The target is a polymerase beta nucleotidyltransferase domain-containing protein from Leptospira. Its site is mostly helical, combining hydrophobic side chains with aspartates and asparagines.

Target sequence: MKIETKKELIEELTKIKPILNNDFGVLKIGIFGSFAKDTVNSNSDVDLLVEMKSPDFDSFVGLKIFLENLFERNVDLVRKRNQIKPSFLNRIQKDIINV

Starting nanobody (VHH): EVQLVESGGGVVQPGGSLRLSCAASGSDISIPYAYWYRQAAGIERELIATINRSDNTSYVDSVKGRFTISRDNSENTMYLQMNSLRAEDTGLYYCAAIIRSGGKLRQYWGQGTLVTVSS

The two are predicted to dock like this:
Amino acid sequence: MKIETKKELIEELTKIKPILNNDFGVLKIGIFGSFAKDTVNSNSDVDLLVEMKSPDFDSFVGLKIFLENLFERNVDLVRKRNQIKPSFLNRIQKDIINV
Amino acid sequence: EVQLVESGGGVVQPGGSLRLSCAASGSDISIPYAYWYRQAAGIERELIATINRSDNTSYVDSVKGRFTISRDNSENTMYLQMNSLRAEDTGLYYCAAIIRSGGKLRQYWGQGTLVTVSS
């Protein structure tokens, strides 16, 4: 189903979170960007901040592919790790929606 | 060329069982993630079952306990065993998989197999 609203994205992510954990090792997931700010248009990407247990190429790229097909939108996955810029985290923190 | 082909759909009475198959064609492929989706008339396609490369499985609540996803990696085939079928299980069933071929991962979809549960 094409995800078009913040409400739809939250509902779908909440529903599939156990699958994301079990299949891809997702520990935490947060929405940021236009979906979190409720400024979505037809071209908006789904922007997600994820924490993953022991990710590798197949699990990270597989997760991106899985979500893009499920949401019928581009998904921009950002993996939370020690090298992520603090300025980026501070900028999105106020709008982030943890699911 | 990689293709997914479903089979095993048909007409069954409530309470009955069906086994769906999904075969991946192609040489030198691997299938780290595979899924079953279904689509009832007038409803968006719904993810119902998943299996990962470690054979961890997940199900949505509406099918849990009644459906079982499994696979045979030696034949690049996955299955959906459907038991205790109900009228609301009627729909078009699609397999999907994330397949590595030639060093790339891509998602592929089958064309669907129809399951009709009617008295």

Numbering is sequential along each chain. All structures, and all gains or losses in binding, are computational estimates rather than measurements.

Initially, the binder's Tyr33 rests on target Phe24, while its Tyr35, Leu47 and Ile98 meet target Phe66. CDR2 hydrogen-bonds to target Asn22 and Asp23. Each mutant derives from the incumbent, the best design so far.

## Mutant 1

Against the incumbent, p.Tyr33Ile + p.Ile98Ser sharply lowers predicted affinity. No reliable pose emerges. CDR1 loses its ring against target Phe24, and CDR3 turns polar where it covered target Gly62, Ile65 and Phe66, probably weakening hydrophobic packing.

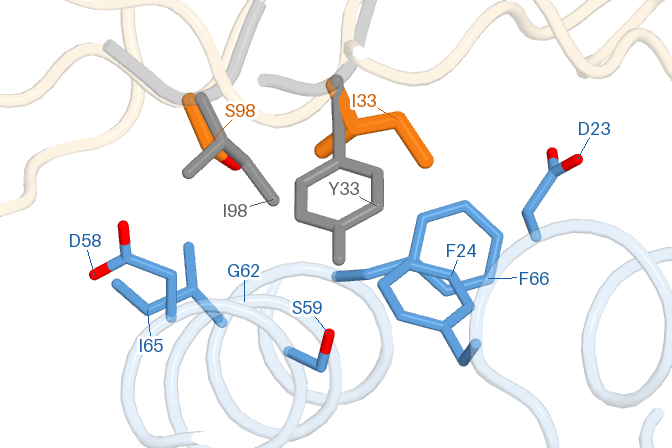
p.Tyr33Ile + p.Ile98Ser, with old side chains gray, new ones orange and target residues, including Phe24 and Phe66, blue. Here and below, any dashes link polar atoms that lie close in one sampled model; some don't hold up in repeat predictions, and the text doesn't count them.

## Mutant 2

The p.Asn52Gly + p.Ile98Phe variant is predicted to bind far more weakly. Its placement is uncertain. Glycine lacks the amide that bonded to the backbone of target Asn22 and Asp23, and phenylalanine may crowd the helix at target Gly62.

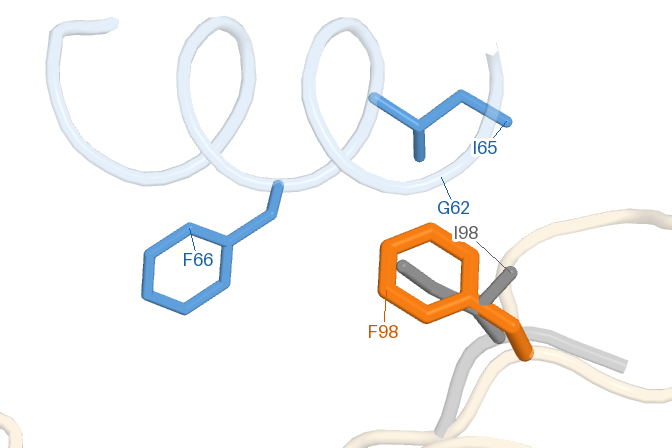
p.Ile98Phe, overlaid on the incumbent's pose, near target Gly62, Ile65 and Phe66.

## Mutant 3

Here p.Pro32Asn + p.Tyr33Glu is examined. Modelled binding is greatly diminished, with no dependable pose. Binder Pro32 only grazed target Asp58, but glutamate plausibly suits neither target Phe24 nor the nearby aspartates.

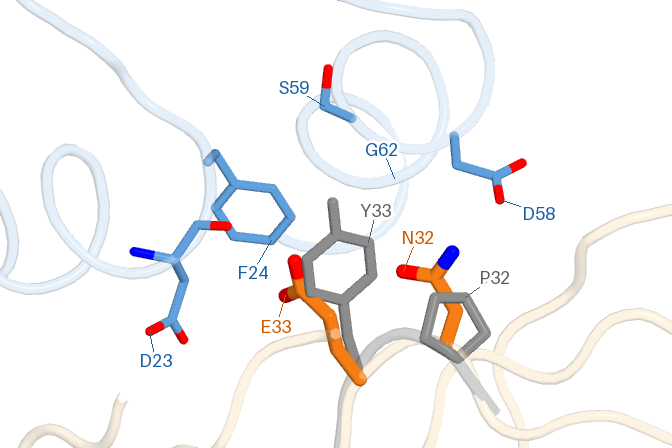
p.Pro32Asn + p.Tyr33Glu, overlaid on the incumbent's pose, near target Phe24 and Asp58.

## Mutant 4

Relative to the incumbent, p.Asn52Asp + p.Arg53Gly greatly lowers computed affinity. The complex is unresolved. An acid beside target Asp23, plus removal of salt bridges to target Asp56 and Asp58, likely spoils the charge match.

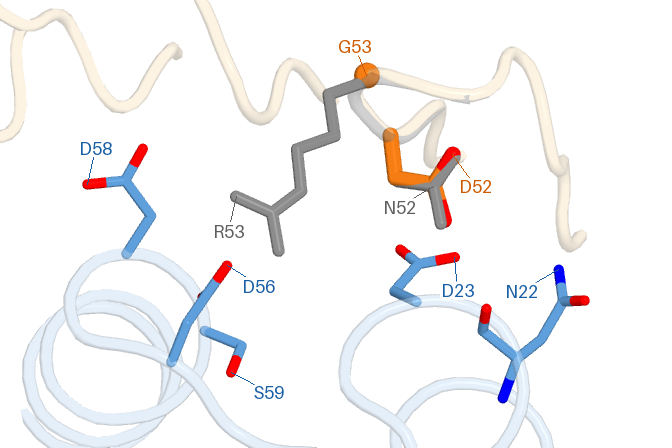
p.Asn52Asp + p.Arg53Gly, overlaid on the incumbent's pose, near target Asp23, Asp56 and Asp58.

## Mutant 5

The p.Ile98Val + p.Arg100Thr variant is a much weaker predicted binder. It finds no convincing pose. Valine offers the target helix less surface, and threonine cannot reproduce arginine's salt bridge to target Asp58.

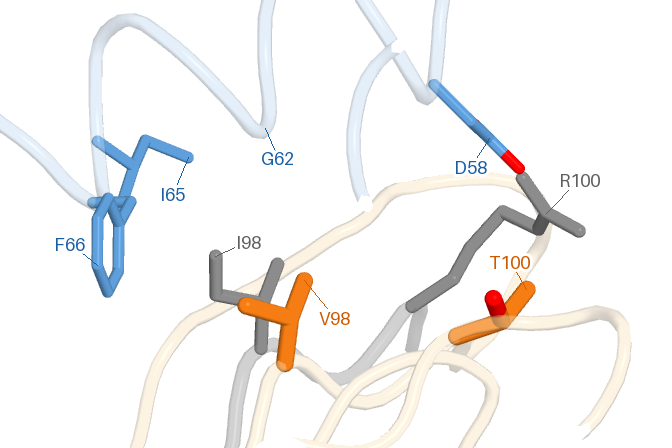
p.Ile98Val + p.Arg100Thr, overlaid on the incumbent's pose, near target Asp58 and Ile65.

## Mutant 6

Next is p.Ile98Leu + p.Arg100Gly. Predicted binding falls steeply, leaving the pose uncertain. Leucine's different branching may fit target Phe66 less well, while glycine leaves no side chain for target Asp58.

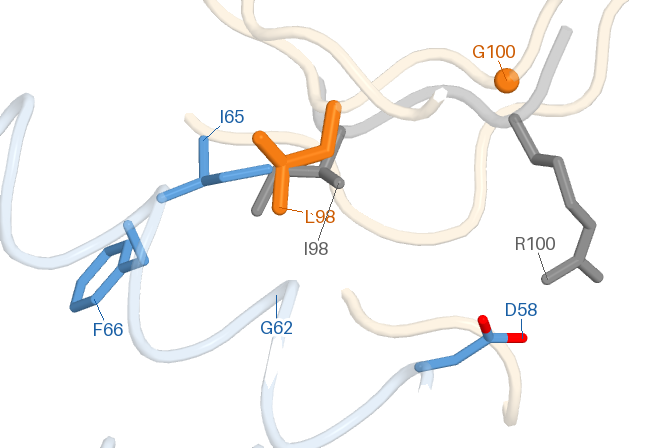
p.Ile98Leu + p.Arg100Gly near target Asp58 and Phe66.

## Mutant 7

Against the incumbent, p.Tyr35Arg + p.Arg106Gly sharply lowers expected affinity. No trustworthy pose results. Binder Arg106 merely brushed target Ile65, whereas position 35 sits against target Phe66, where burying a charge may be costly.

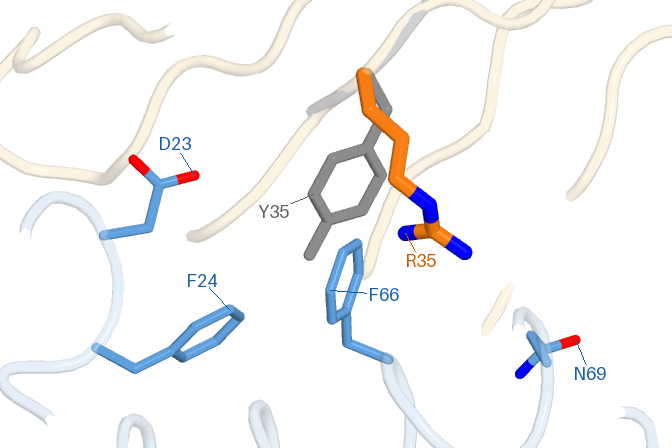
p.Tyr35Arg, overlaid on the incumbent's pose, near target Phe24 and Phe66.

## Mutant 8

The p.Tyr35Met + p.Ile51His variant is the stronger predicted binder and becomes the incumbent. Methionine keeps the contact with target Phe66, perhaps fitting the ring more flexibly than tyrosine. Binder Ile51 scarcely reached target Asp23, and histidine makes no lasting target contact. Binder Ser58 gains a hydrogen bond to target Asp23, while binder Asn52 loses its bond to the backbone of target Asn22. Neither substitution can be credited alone.

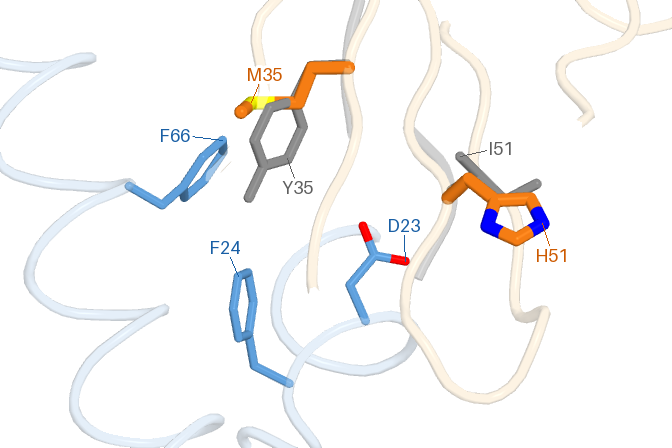
p.Tyr35Met + p.Ile51His near target Asp23, Phe24 and Phe66.

## Mutant 9

Here p.Ser58Thr + p.Arg100Ser is examined. Computed binding is greatly diminished. Threonine keeps serine's hydrogen bonds to target Asn22 and Asp23 and adds contact with target Pro18. Binder Ser100, however, lets go of target Asp58, the likelier cause.

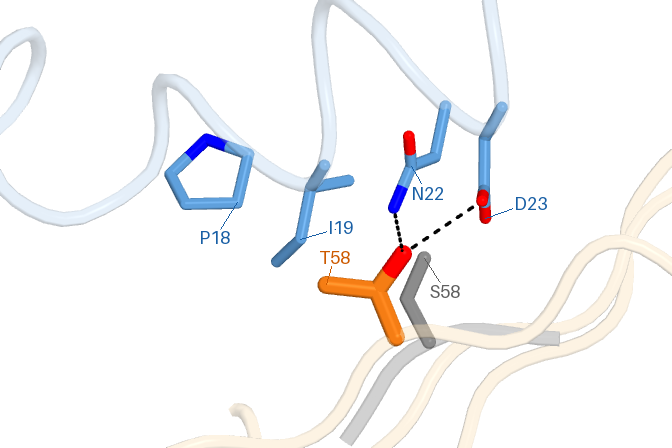
p.Ser58Thr near target Pro18, Ile19, Asn22 and Asp23.

## Mutant 10

Relative to the incumbent, p.Ser58Asn + p.Leu105Thr greatly lowers predicted affinity. Asparagine still touches target Ile19 but forfeits the hydrogen bonds to target Asn22 and Asp23, a plausible cost. In CDR3, threonine keeps target Val61 and trades target Asp58 for Ile65.

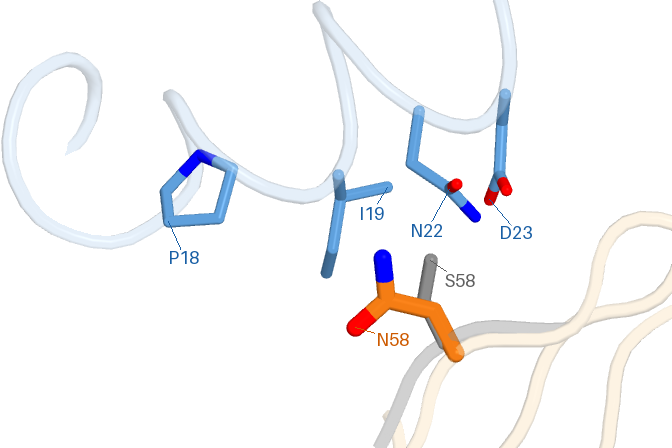
p.Ser58Asn near target Ile19, Asn22 and Asp23.

## Mutant 11

The p.Thr50Val + p.Arg100His variant is predicted to bind more strongly, and both substitutions carry forward. Valine exchanges threonine's hydrogen bond to target Asp23 for packing against target Ile19, Asp23 and Phe66; a methyl may suit this partly hydrophobic spot better than a hydroxyl. Histidine replaces the salt bridge to target Asp58 with a hydrogen bond and lies against target Phe57 and Asp58. That salt bridge therefore seems replaceable, though the substitutions' contributions cannot be separated.

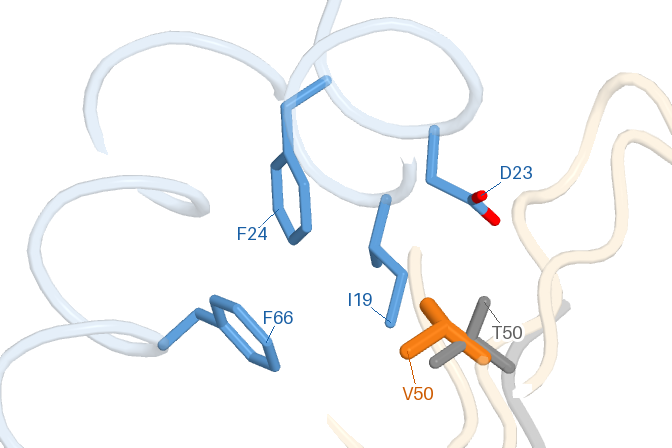
p.Thr50Val near target Ile19, Asp23 and Phe66.

## Mutant 12

Next is p.Pro32Gly + p.Ser58Asn. Modelled binding drops steeply, without a settled pose. Glycine may loosen CDR1 where proline now rests on target Asp58, and asparagine may again disrupt bonding to target Asn22 and Asp23.

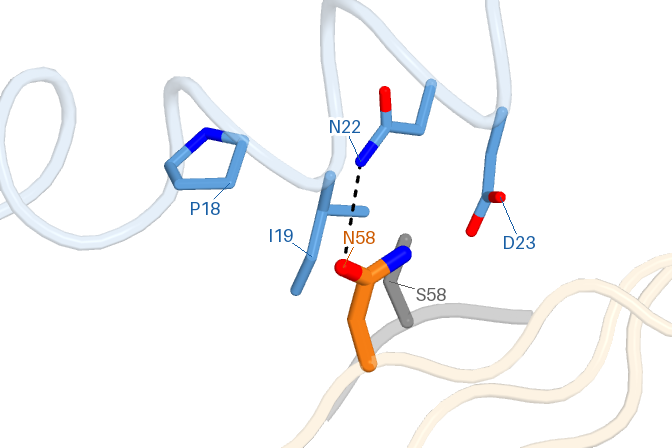
p.Ser58Asn near target Pro18, Asn22 and Asp23.

## Mutant 13

Against the incumbent, p.Met35Trp + p.Arg53Asn sharply lowers computed affinity. Tryptophan still meets target Phe66, but binder Ile98 loses that contact, suggesting crowding. Asparagine drops the salt bridge to target Asp58. New contacts from binder Tyr37 to target Asn69 apparently cannot compensate.

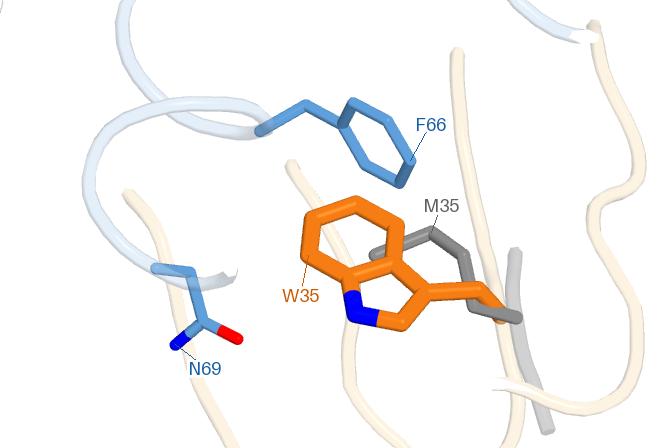
p.Met35Trp near target Phe66 and Asn69.

## Mutant 14

The p.Ile98Leu + p.Gln107Met variant is the weaker predicted binder. Methionine preserves contact with target Asn69. Leucine keeps target Gly62 and Ile65, but both it and binder Val50 lose target Phe66, which may explain the decline.

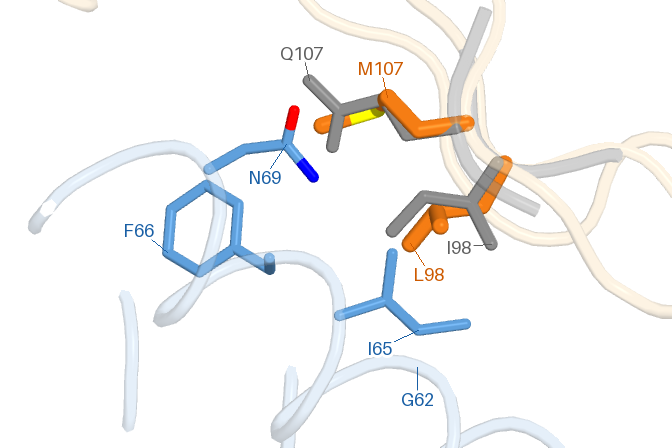
p.Ile98Leu + p.Gln107Met near target Ile65, Phe66 and Asn69.

## Mutant 15

Here p.Asn52Asp + p.Ser58Tyr is examined. Expected binding is greatly diminished, and no pose is reliable. Aspartate may repel target Asp23, and tyrosine is probably too bulky for serine's niche beside target Ile19 and Asn22.

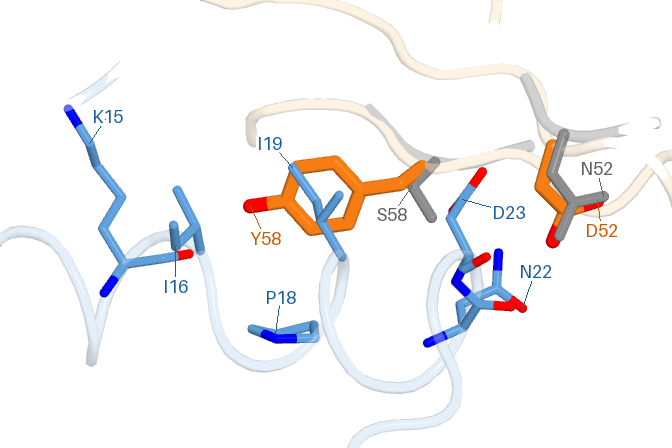
p.Asn52Asp + p.Ser58Tyr, overlaid on the incumbent's pose, near target Ile19, Asn22 and Asp23.

## Mutant 16

Relative to the incumbent, p.Tyr33Ile + p.Asn52Arg greatly lowers modelled affinity. Placement is uncertain. The ring against target Phe24 and Ser59 is gone, and arginine may be too long to reproduce asparagine's bond to the backbone of target Asp23.

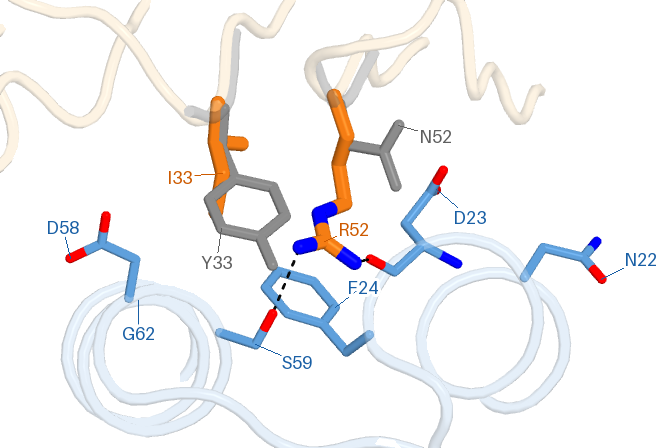
p.Tyr33Ile + p.Asn52Arg near target Asp23, Phe24 and Ser59.

## Mutant 17

The p.Ser58Gln + p.His100Tyr variant is predicted to bind far more weakly. No dependable complex emerges. Both side chains grow, possibly upsetting hydrogen bonds to target Asn22, Asp23 and Asp58.

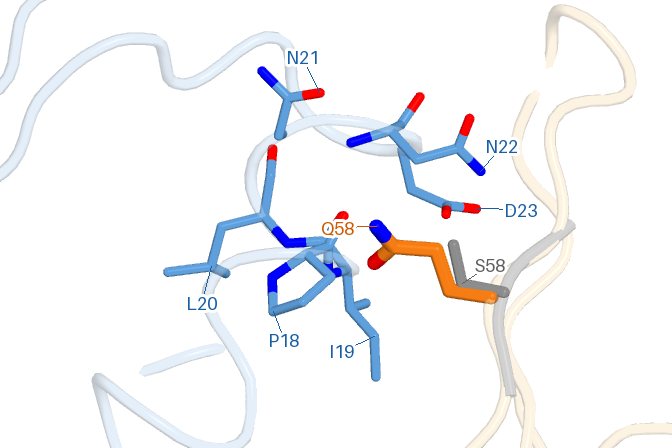
p.Ser58Gln, overlaid on the incumbent's pose, near target Ile19, Asn22 and Asp23.

## Mutant 18

Next is p.Tyr33Gln + p.Gln107Val. Computed binding falls steeply, with the pose unresolved. Glutamine offers target Phe24 no aromatic partner, and valine may fall short of target Asn69.

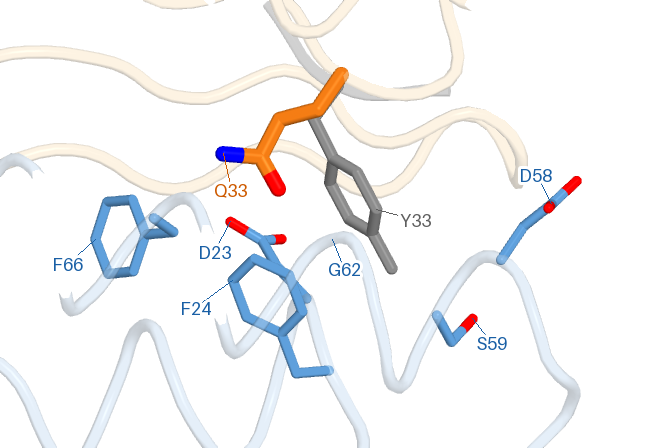
p.Tyr33Gln near target Phe24 and Ser59.

## Mutant 19

Against the incumbent, p.Pro32Asn + p.Ile98Leu sharply lowers predicted affinity. Asparagine gains a hydrogen bond to target Asp58, but binder positions 98 and 50 again lose target Phe66. Binder Tyr33 and His100 also leave target Ser59 and Phe57, respectively. The lost packing seems to outweigh the new bond.

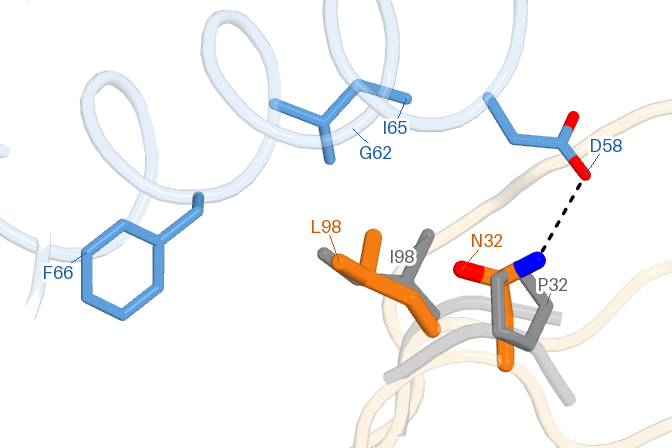
p.Pro32Asn + p.Ile98Leu near target Asp58 and Phe66.

## The resulting design

The overall best is mutant 11, carrying p.Tyr35Met + p.Thr50Val + p.Ile51His + p.Arg100His. It is predicted to bind far better than the start, with a confidently modelled interface.

Final sequence: EVQLVESGGGVVQPGGSLRLSCAASGSDISIPYAMWYRQAAGIERELIAVHNRSDNTSYVDSVKGRFTISRDNSENTMYLQMNSLRAEDTGLYYCAAIIHSGGKLRQYWGQGTLVTVSS

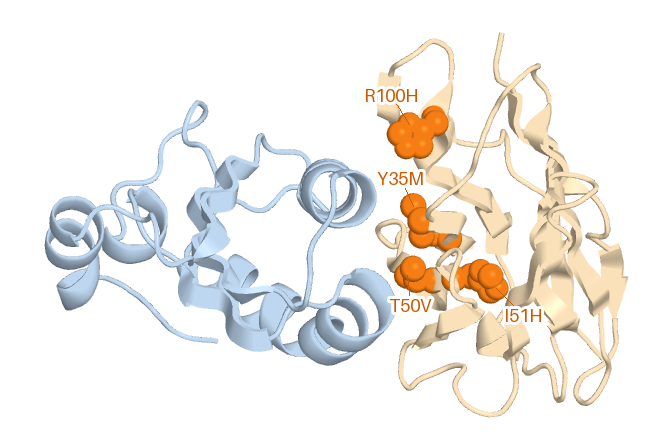
The final complex, with the target pale blue, the binder pale orange and side chains that differ from the start as orange spheres.

The predictions favor a hydrophobic cluster of binder Met35, Leu47, Val50 and Ile98 around target Phe66, with aromatic Tyr33 on target Phe24. Beside it, they favor compact hydrogen-bonding residues: binder Asn52 for the backbone of target Asp23, and binder Ser58 for target Asn22 and Asp23. Target Asp58 appears best served by the binder's rigid Pro32, charged Arg53 and hydrogen-bonding His100.

On the binder, the predictions discourage removing the ring at 33, placing arginine or tryptophan at 35, adding acids at 33 or 52, enlarging 58, or shortening 53 or 100 until target Asp58 is out of reach. Shape seems to matter at 98, where even leucine loses target Phe66. Because every mutant pairs substitutions, these single-position preferences remain inferences.